How does a nanobody grip a surface where nonpolar side chains lie interspersed with charged ones? This site, on a DUF6465 family protein from Bacillota, spans a lysine-rich helical face and the neighboring strands. A partner must cover exposed hydrocarbon while leaving charged groups in water or paired with something suitable. All structures and binding effects described here come from calculation, not from measurement.

Target sequence: MLKTKYVVQYQGNEVDMEALVKQAKIYWKQGGHKLSELKTLDIYVKPEESAAYYSINDEEQKGRISY

Starting nanobody: EVQLVESGGGLVQPGGSLRLSCAASGFTLGDYYMSWVRQAPGKGLEWIGRIYKSGFVFYNPSLESLVTISRDNSKNTLYLQMNSLRAEDTATYYCARDQLYDDEDTVGFVMDVWGQGTTVTVSS

Predicted structure:
């Protein structure tokens, strides 16, 4: 099975994409949801802001992750 | 004999800056997730941010412009840089070692080791 990893590099720094996914899931749980209810997760990285934005289940929950 | 010891707290004027240190012993700091947390007098705990094993850091969005978390693995020490301090930043500041749990129904962190704290007072 192919194992893939995606990274974002910006101005000599690397954004940990796996960490962003994990943090979005943590925020989903903090919103009172179960992980089993998570169907889609979209992550939009804006390295110039040192932040990422996420949308879960077509904007059922969305937010900003500061990094 | 796992231990975390914070230092660098004290009195600082509004608008000032301060760097806190958290010295770890009994474990290798770079092998763990670590957090900074604060507690203002009479208030609950407020999470400041977390550094991952990879060195990547997440911040509480309300504090992201005021703080920077870093570490020096060769000194086994975690740092919290605070800038533009205000009276509401008066608190006891703690570092904590995080344990990740991540399974099919849950994901999160639990702080399993805490330091005793260092007090920051912002007052003119």
């Amino acid at each position: 099975m192919l194992k893939t990893k995606y990274v974002v590099q910006y101005q000599g720094n690397e954004v940990d994409m796996e960490a962003l996914v994990k943090q979005a899931k943590i925020y989903w749980k903090q919103g009172g949801h179960k992980l089993s209810e998570l169907k889609t997760l979209d992550i939009y990285v804006k390295p110039e802001e040192s932040a990422a934005y996420y949308s879960i289940n077509d904007e059922e929950q969305k937010g900003r992750i500061s990094y | 004999e796992v231990q975390l010891v914070e230092s660098g707290g004290g009195l600082v004027q509004p608008g000032g800056s301060l760097r806190l240190s958290c010295a770890a012993s009994g474990f290798t700091l770079g092998d763990y997730y670590m957090s900074w947390v604060r507690q203002a007098p009479g208030k609950g705990l407020e999470w400041i941010g977390r550094i991952y094993k990879s060195g990547f850091v997440f911040y509480n969005p309300s504090l992201e412009s005021l703080v920077t978390i870093s570490r020096d693995n060769s000194k086994n020490t975690l740092y919290l840089q605070m800038n533009s301090l205000r009276a509401e930043d008066t608190a006891t500041y703690y570092c904590a070692r995080d344990q990740l749990y991540d399974d099919e129904d849950t994901v999160g962190f639990v702080m399993d080791v805490w330091g005793q704290g260092t007090t920051v007072t912002v007052s003119s």

Numbering is sequential along each chain, not by an antibody scheme. Initially, the binder's CDR2 lies over target V15, D16, A19, L20, Q23 and I65 through Y67, while its CDR3 meets target K22, K25, I26, K29 and L35. Each trial makes one substitution in the reference, meaning the best binder so far, and is compared with it.

Trial 1. What does F56W, in CDR2, do to the starting design?

Result: The variant is predicted to bind worse and is set aside. Binder F56 rests against target V15, D16 and Y67. Tryptophan keeps the aromatic character but may be too broad for this spot. The variant cannot be placed reliably, so that remains an inference.

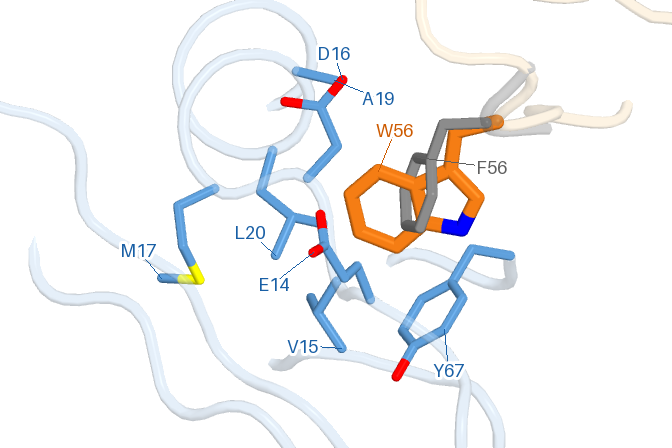
F56W is shown near target V15, D16, A19, L20 and Y67, with the old side chain gray, the new one orange and target residues blue. In every panel, a dashed line is a polar contact in that particular model; the description keeps to bonds found in a majority of the models.

Trial 2. How does V57F, at the next CDR2 position, fare?

Result: Computed binding goes down, and valine stays. Binder V57 only grazes target S66 and Y67. With no dependable model of the bound phenylalanine variant, the contacts do not explain the loss.

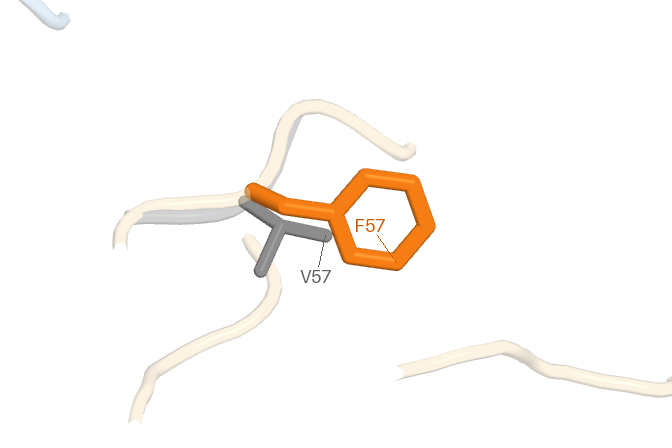
V57F is shown with no target residue close enough to draw.

Trial 3. What happens when Y52F removes a hydroxyl group from CDR2?

Result: The calculation disfavors it, leaving the reference unchanged. Binder Y52 lies against A19 on the target helix. Phenylalanine could in principle do the same, so the tyrosine's extra reach or polar tip may matter, but the variant's placement is too uncertain to tell.

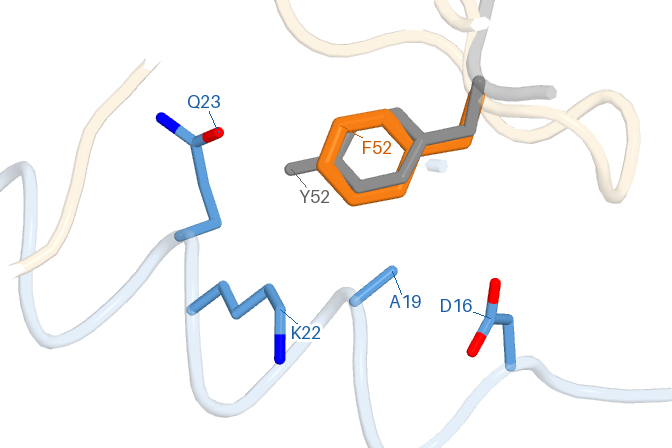
Y52F is shown beside target D16, A19, K22 and Q23.

Trial 4. What is the effect of F56K, which puts a positive charge in CDR2?

Result: It is predicted to be harmful and is not kept. Lysine might seem a partner for target D16, but it gives up the ring that also covers target V15 and Y67. Those nonpolar contacts probably matter more, although no trustworthy bound structure emerges.

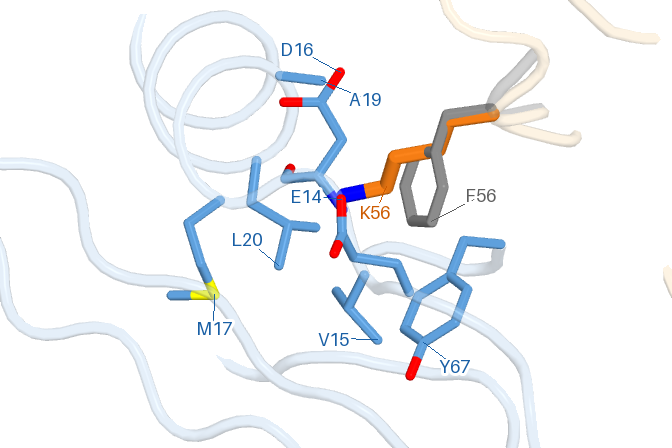
F56K is laid onto the earlier design's pose, near target E14, V15, D16 and Y67.

Trial 5. How does the design respond to a larger CDR2 ring, with Y52W?

Result: Computed binding goes up sharply, and this variant becomes the reference. Where tyrosine meets target A19, tryptophan reaches both A19 and K22. Its broad indole plausibly covers the alanine methyl group and the hydrocarbon stem of the lysine together. Elsewhere, binder Y59 gains packing against target S66, while binder L100 leaves target K22 and binder D105 loses its backbone hydrogen bond to target K29.

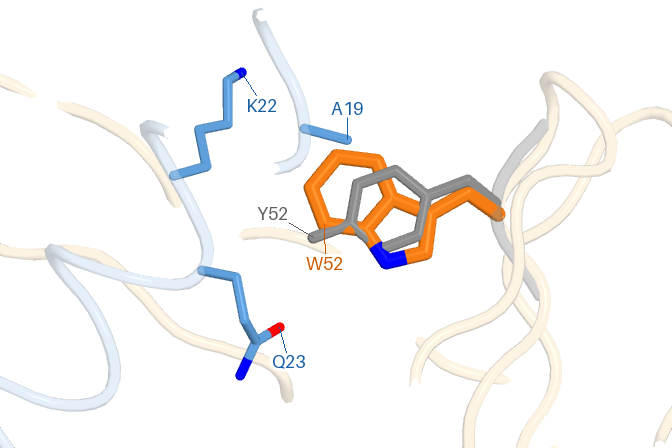
Y52W is shown with target A19, K22 and Q23.

Trial 6. With W52 in place, what does F58Q do in CDR2?

Result: The variant is predicted to bind far worse and is dropped. Binder F58 sits where helix meets strand, touching target A19, L20, Q23, I65 and Y67. A polar amide is probably a poor match for this largely nonpolar patch, though the calculation cannot settle where the variant sits.

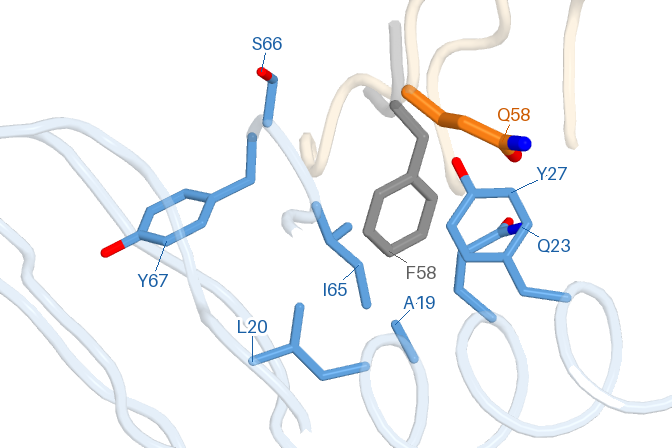
F58Q is shown among target A19, L20, Q23, I65 and Y67.

Trial 7. How does F56W fare now that the binder carries W52?

Result: It is strongly disfavored by the calculation, so F56 stays. The phenylalanine still lies on target V15, D16 and Y67, and the tryptophan variant again lacks a reliable binding geometry. A ring that suits one CDR2 position need not suit another nearby.

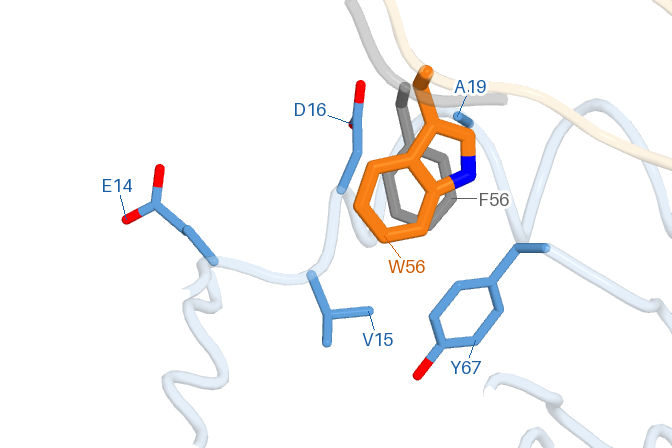
F56W is shown with target E14, V15, D16, A19 and Y67.

Trial 8. What follows from V107I, which adds one carbon to a CDR3 side chain?

Result: The substitution is predicted to be helpful and joins W52 in the reference. Valine touches target K25, I26 and L35, and isoleucine keeps these while extending to K22. Lysines are nonpolar along much of their length, so the gain likely comes from fuller coverage of a patch formed partly by their stems.

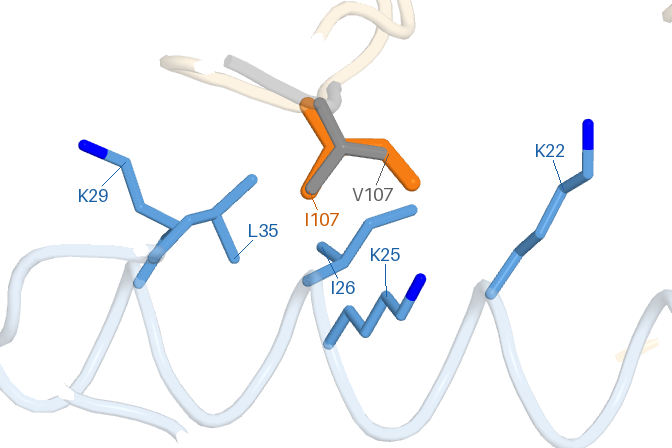
V107I is shown with target K22, K25, I26, K29 and L35.

Trial 9. What if I107Q makes that position polar?

Result: Computed binding goes down steeply, and isoleucine is retained. Glutamine stays against target K25 but loses K22, I26 and L35, and the salt bridge from binder D102 to target K22 also disappears. Despite the surrounding charges, this spot appears to need hydrocarbon.

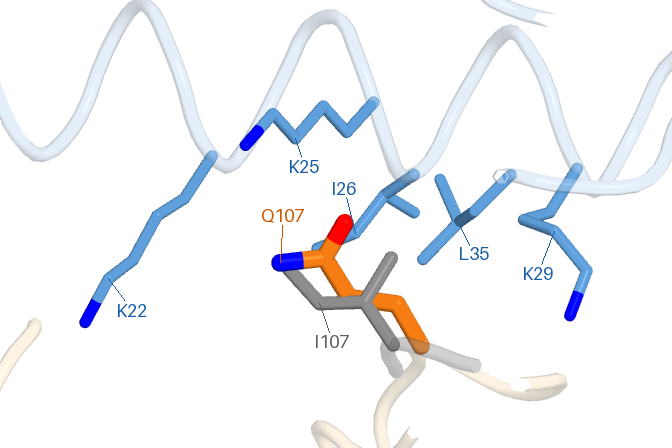
I107Q is shown beside target K22, K25, I26, K29 and L35.

Trial 10. What does lengthening a CDR3 acid with D105E do?

Result: Predicted binding is about the same, and the reference keeps D105. Either acid only brushes target K29 and L35. An extra methylene with the same charge presumably changes little at the rim of the interface.

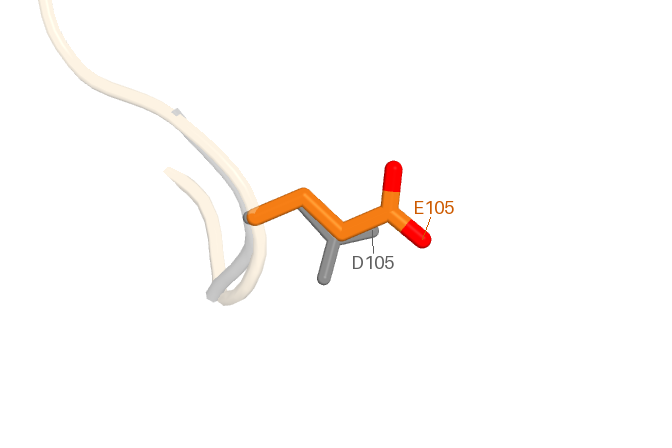
D105E is shown with no target residue near enough to appear.

Trial 11. How does an aromatic ring fare in CDR3, with I107Y?

Result: This variant is predicted to bind much worse and is discarded. Tyrosine keeps the isoleucine's contacts with target K22, K25, I26 and L35, adds K29, and hydrogen bonds to the K22 backbone. Those contacts do not explain the drop. A rigid ring may fit less comfortably than a compact aliphatic group, even while touching more of the target.

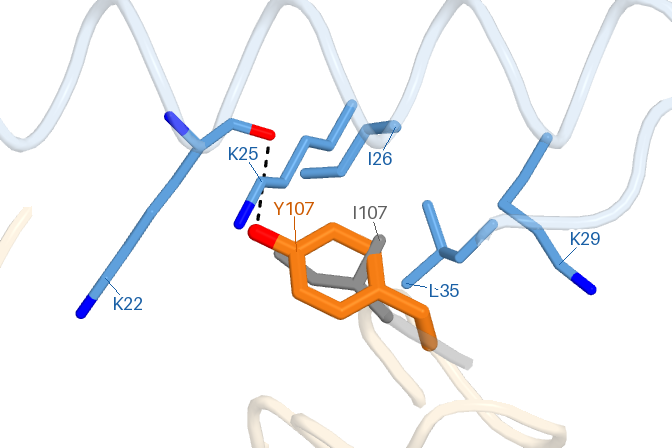
I107Y is shown among target K22, K25, I26, K29 and L35.

Trial 12. What does F56K do in a binder carrying both W52 and I107?

Result: It is predicted to be very harmful, and the reference stands. The CDR2 ring covering target V15, D16 and Y67 is gone, and the complex cannot be modelled with confidence. The gains at other positions apparently do not make that ring dispensable.

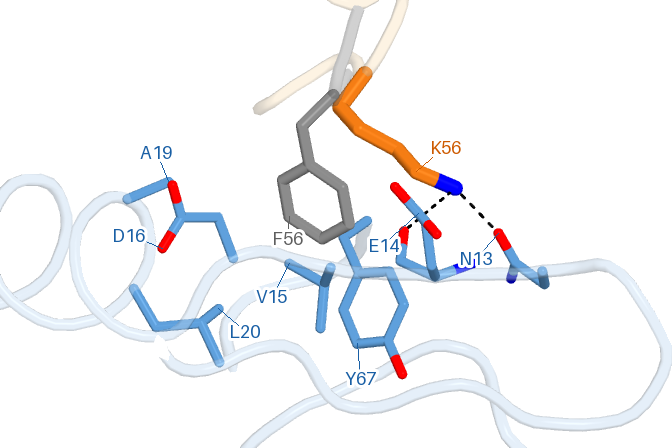
F56K is shown near target E14, V15, D16, A19, L20 and Y67.

Trial 13. What is the effect of D103E, in CDR3?

Result: The substitution is predicted to be harmless but brings no clear gain, so it is not adopted. Aspartate and glutamate alike make only glancing contact with target L35, which suggests that the interface is indifferent to this acid's length.

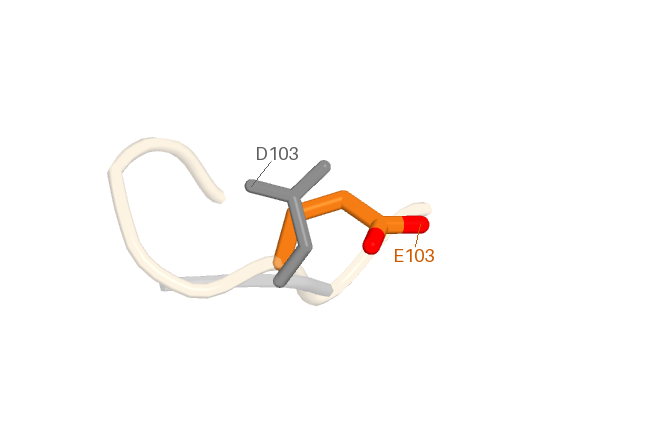
D103E is shown without target residues, none being close enough to draw.

Trial 14. What happens when F58I exchanges a CDR2 ring for a branched aliphatic group?

Result: The calculation favors it, and I58 is carried forward with W52 and I107. Isoleucine keeps target A19, Q23 and I65 but gives up L20 and Y67. Meanwhile binder F56 gains target A19, binder L100 returns to target K22, and binder T106 hydrogen bonds to target K29. A smaller group that is still nonpolar may let both loops settle more closely.

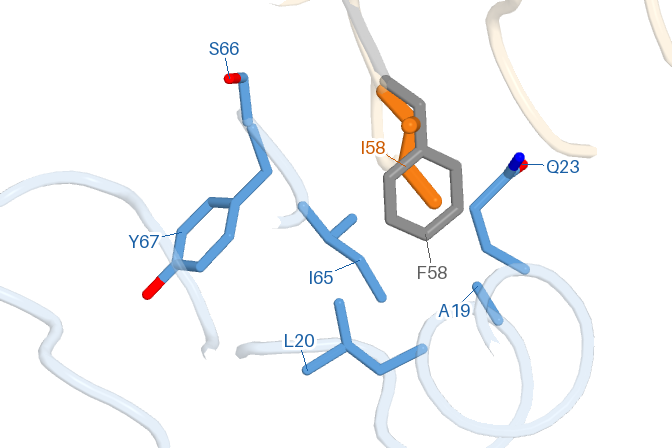
F58I is shown with target A19, L20, Q23, I65 and Y67.

Trial 15. How does I58T fare at the same position?

Result: Computed binding goes down, so I58 remains. Isoleucine nestles against target A19, Q23 and I65, whereas threonine merely skims Q23, I65, S66 and Y67. Both branch at the beta carbon, but threonine is probably too short and too polar to fill the space.

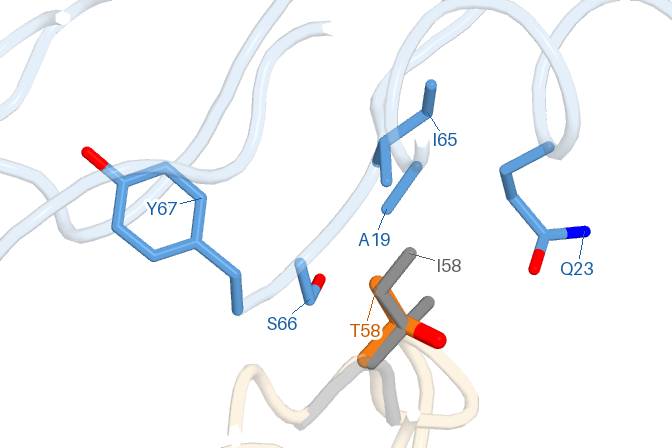
I58T is shown beside target A19, Q23, I65, S66 and Y67.

Trial 16. What does I107W do in CDR3?

Result: The variant is predicted to bind worse and is not kept. In the current reference, I107 touches target K22, K25, I26, K29 and L35. Tryptophan loses I26 and trades packing on K29 for a backbone hydrogen bond. Binder D102 also loses its salt bridge to target K22, and binder T106 its hydrogen bond to target K29, suggesting that the bulky ring displaces the loop.

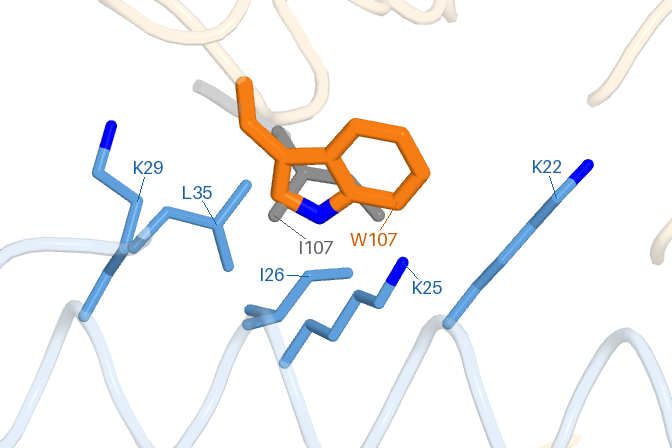
I107W is shown with target K22, K25, I26, K29 and L35.

Trial 17. What if W52M puts a flexible nonpolar chain in CDR2?

Result: It is disfavored by the calculation, and W52 stays. Methionine still meets target A19 but lacks the tryptophan's contact with K22. Hydrophobicity alone seems insufficient without a broad surface to span both.

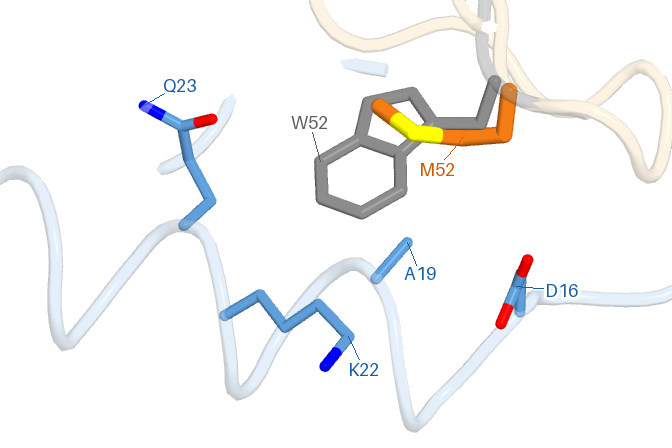
W52M is shown near target D16, A19, K22 and Q23.

Trial 18. How does the design respond to D102E, in CDR3?

Result: Computed binding is essentially unchanged, and D102 is retained. Glutamate keeps the salt bridge to target K22, adds one to K25 and leans on L35. Binder E104 and D105 gain backbone hydrogen bonds with target S36 and L35, respectively, while binder T106 loses its bond to target K29. The new polar pairings may barely repay the cost of shedding water and ordering the loop.

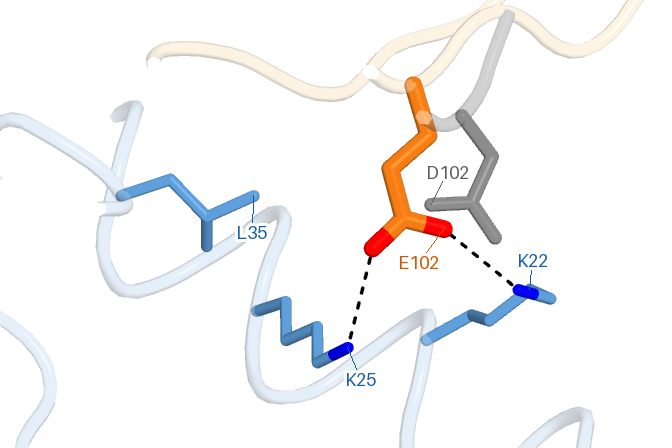
D102E is shown with target K22, K25 and L35.

Trial 19. What does W52Y do, restoring the starting CDR2 residue alongside I58 and I107?

Result: It is predicted to be harmful, and the reference keeps W52. Tyrosine holds target A19 but loses K22, and a new hydrogen bond from binder R50 to target Q23 does not make up the difference. This supports the inference that the indole's reach is what matters.

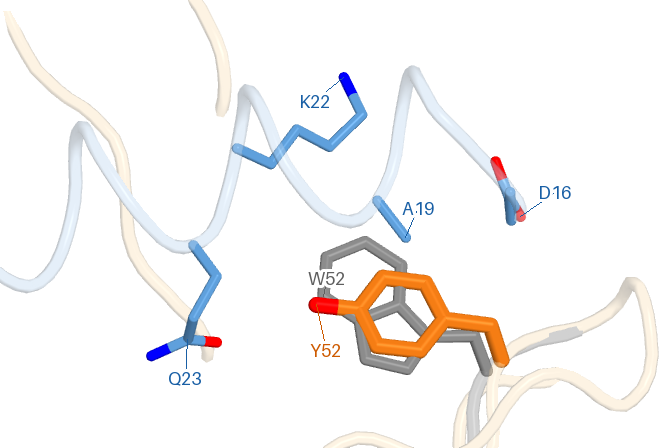
W52Y is shown beside target D16, A19, K22 and Q23.

The best design overall carries Y52W, F58I and V107I. It is predicted to bind far better than the starting nanobody, and its interface is modelled with confidence.

Final sequence: EVQLVESGGGLVQPGGSLRLSCAASGFTLGDYYMSWVRQAPGKGLEWIGRIWKSGFVIYNPSLESLVTISRDNSKNTLYLQMNSLRAEDTATYYCARDQLYDDEDTIGFVMDVWGQGTTVTVSS

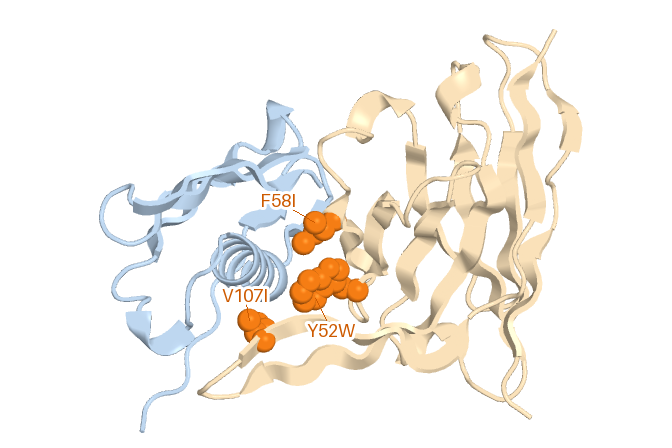
The whole final complex is shown with the target pale blue, the binder pale orange and the side chains that differ from the start as orange spheres.

What, then, does this target want from a binder? The predictions favor nonpolar side chains sized to each position. In CDR2, that means a broad tryptophan at 52 across target A19 and K22, phenylalanine at 56 against target V15, D16, A19, L20 and Y67, and a compact isoleucine at 58 among target A19, Q23 and I65. In CDR3, it means isoleucine at 107, against target I26, L35 and the surrounding lysines, with binder L100 and F109 adding packing on target K22 and I26.

Polar contacts frame this core in the model. Binder S54 bonds to target D16, binder Y59 pairs its backbone with target S66, and the binder's framework E64 engages target R64 and S66. Binder D102 and T106 meet target K22 and K29. Of these positions only 102 is varied, and there, as at 103 and 105, either acid serves about equally.

The predictions disfavor the polar or charged replacements tried at binder positions 56, 58 and 107, the narrower side chains tried at 52, and added aromatic bulk at 56, 57 or 107. They favor a close fit of shape and chemistry over simply touching more of the target.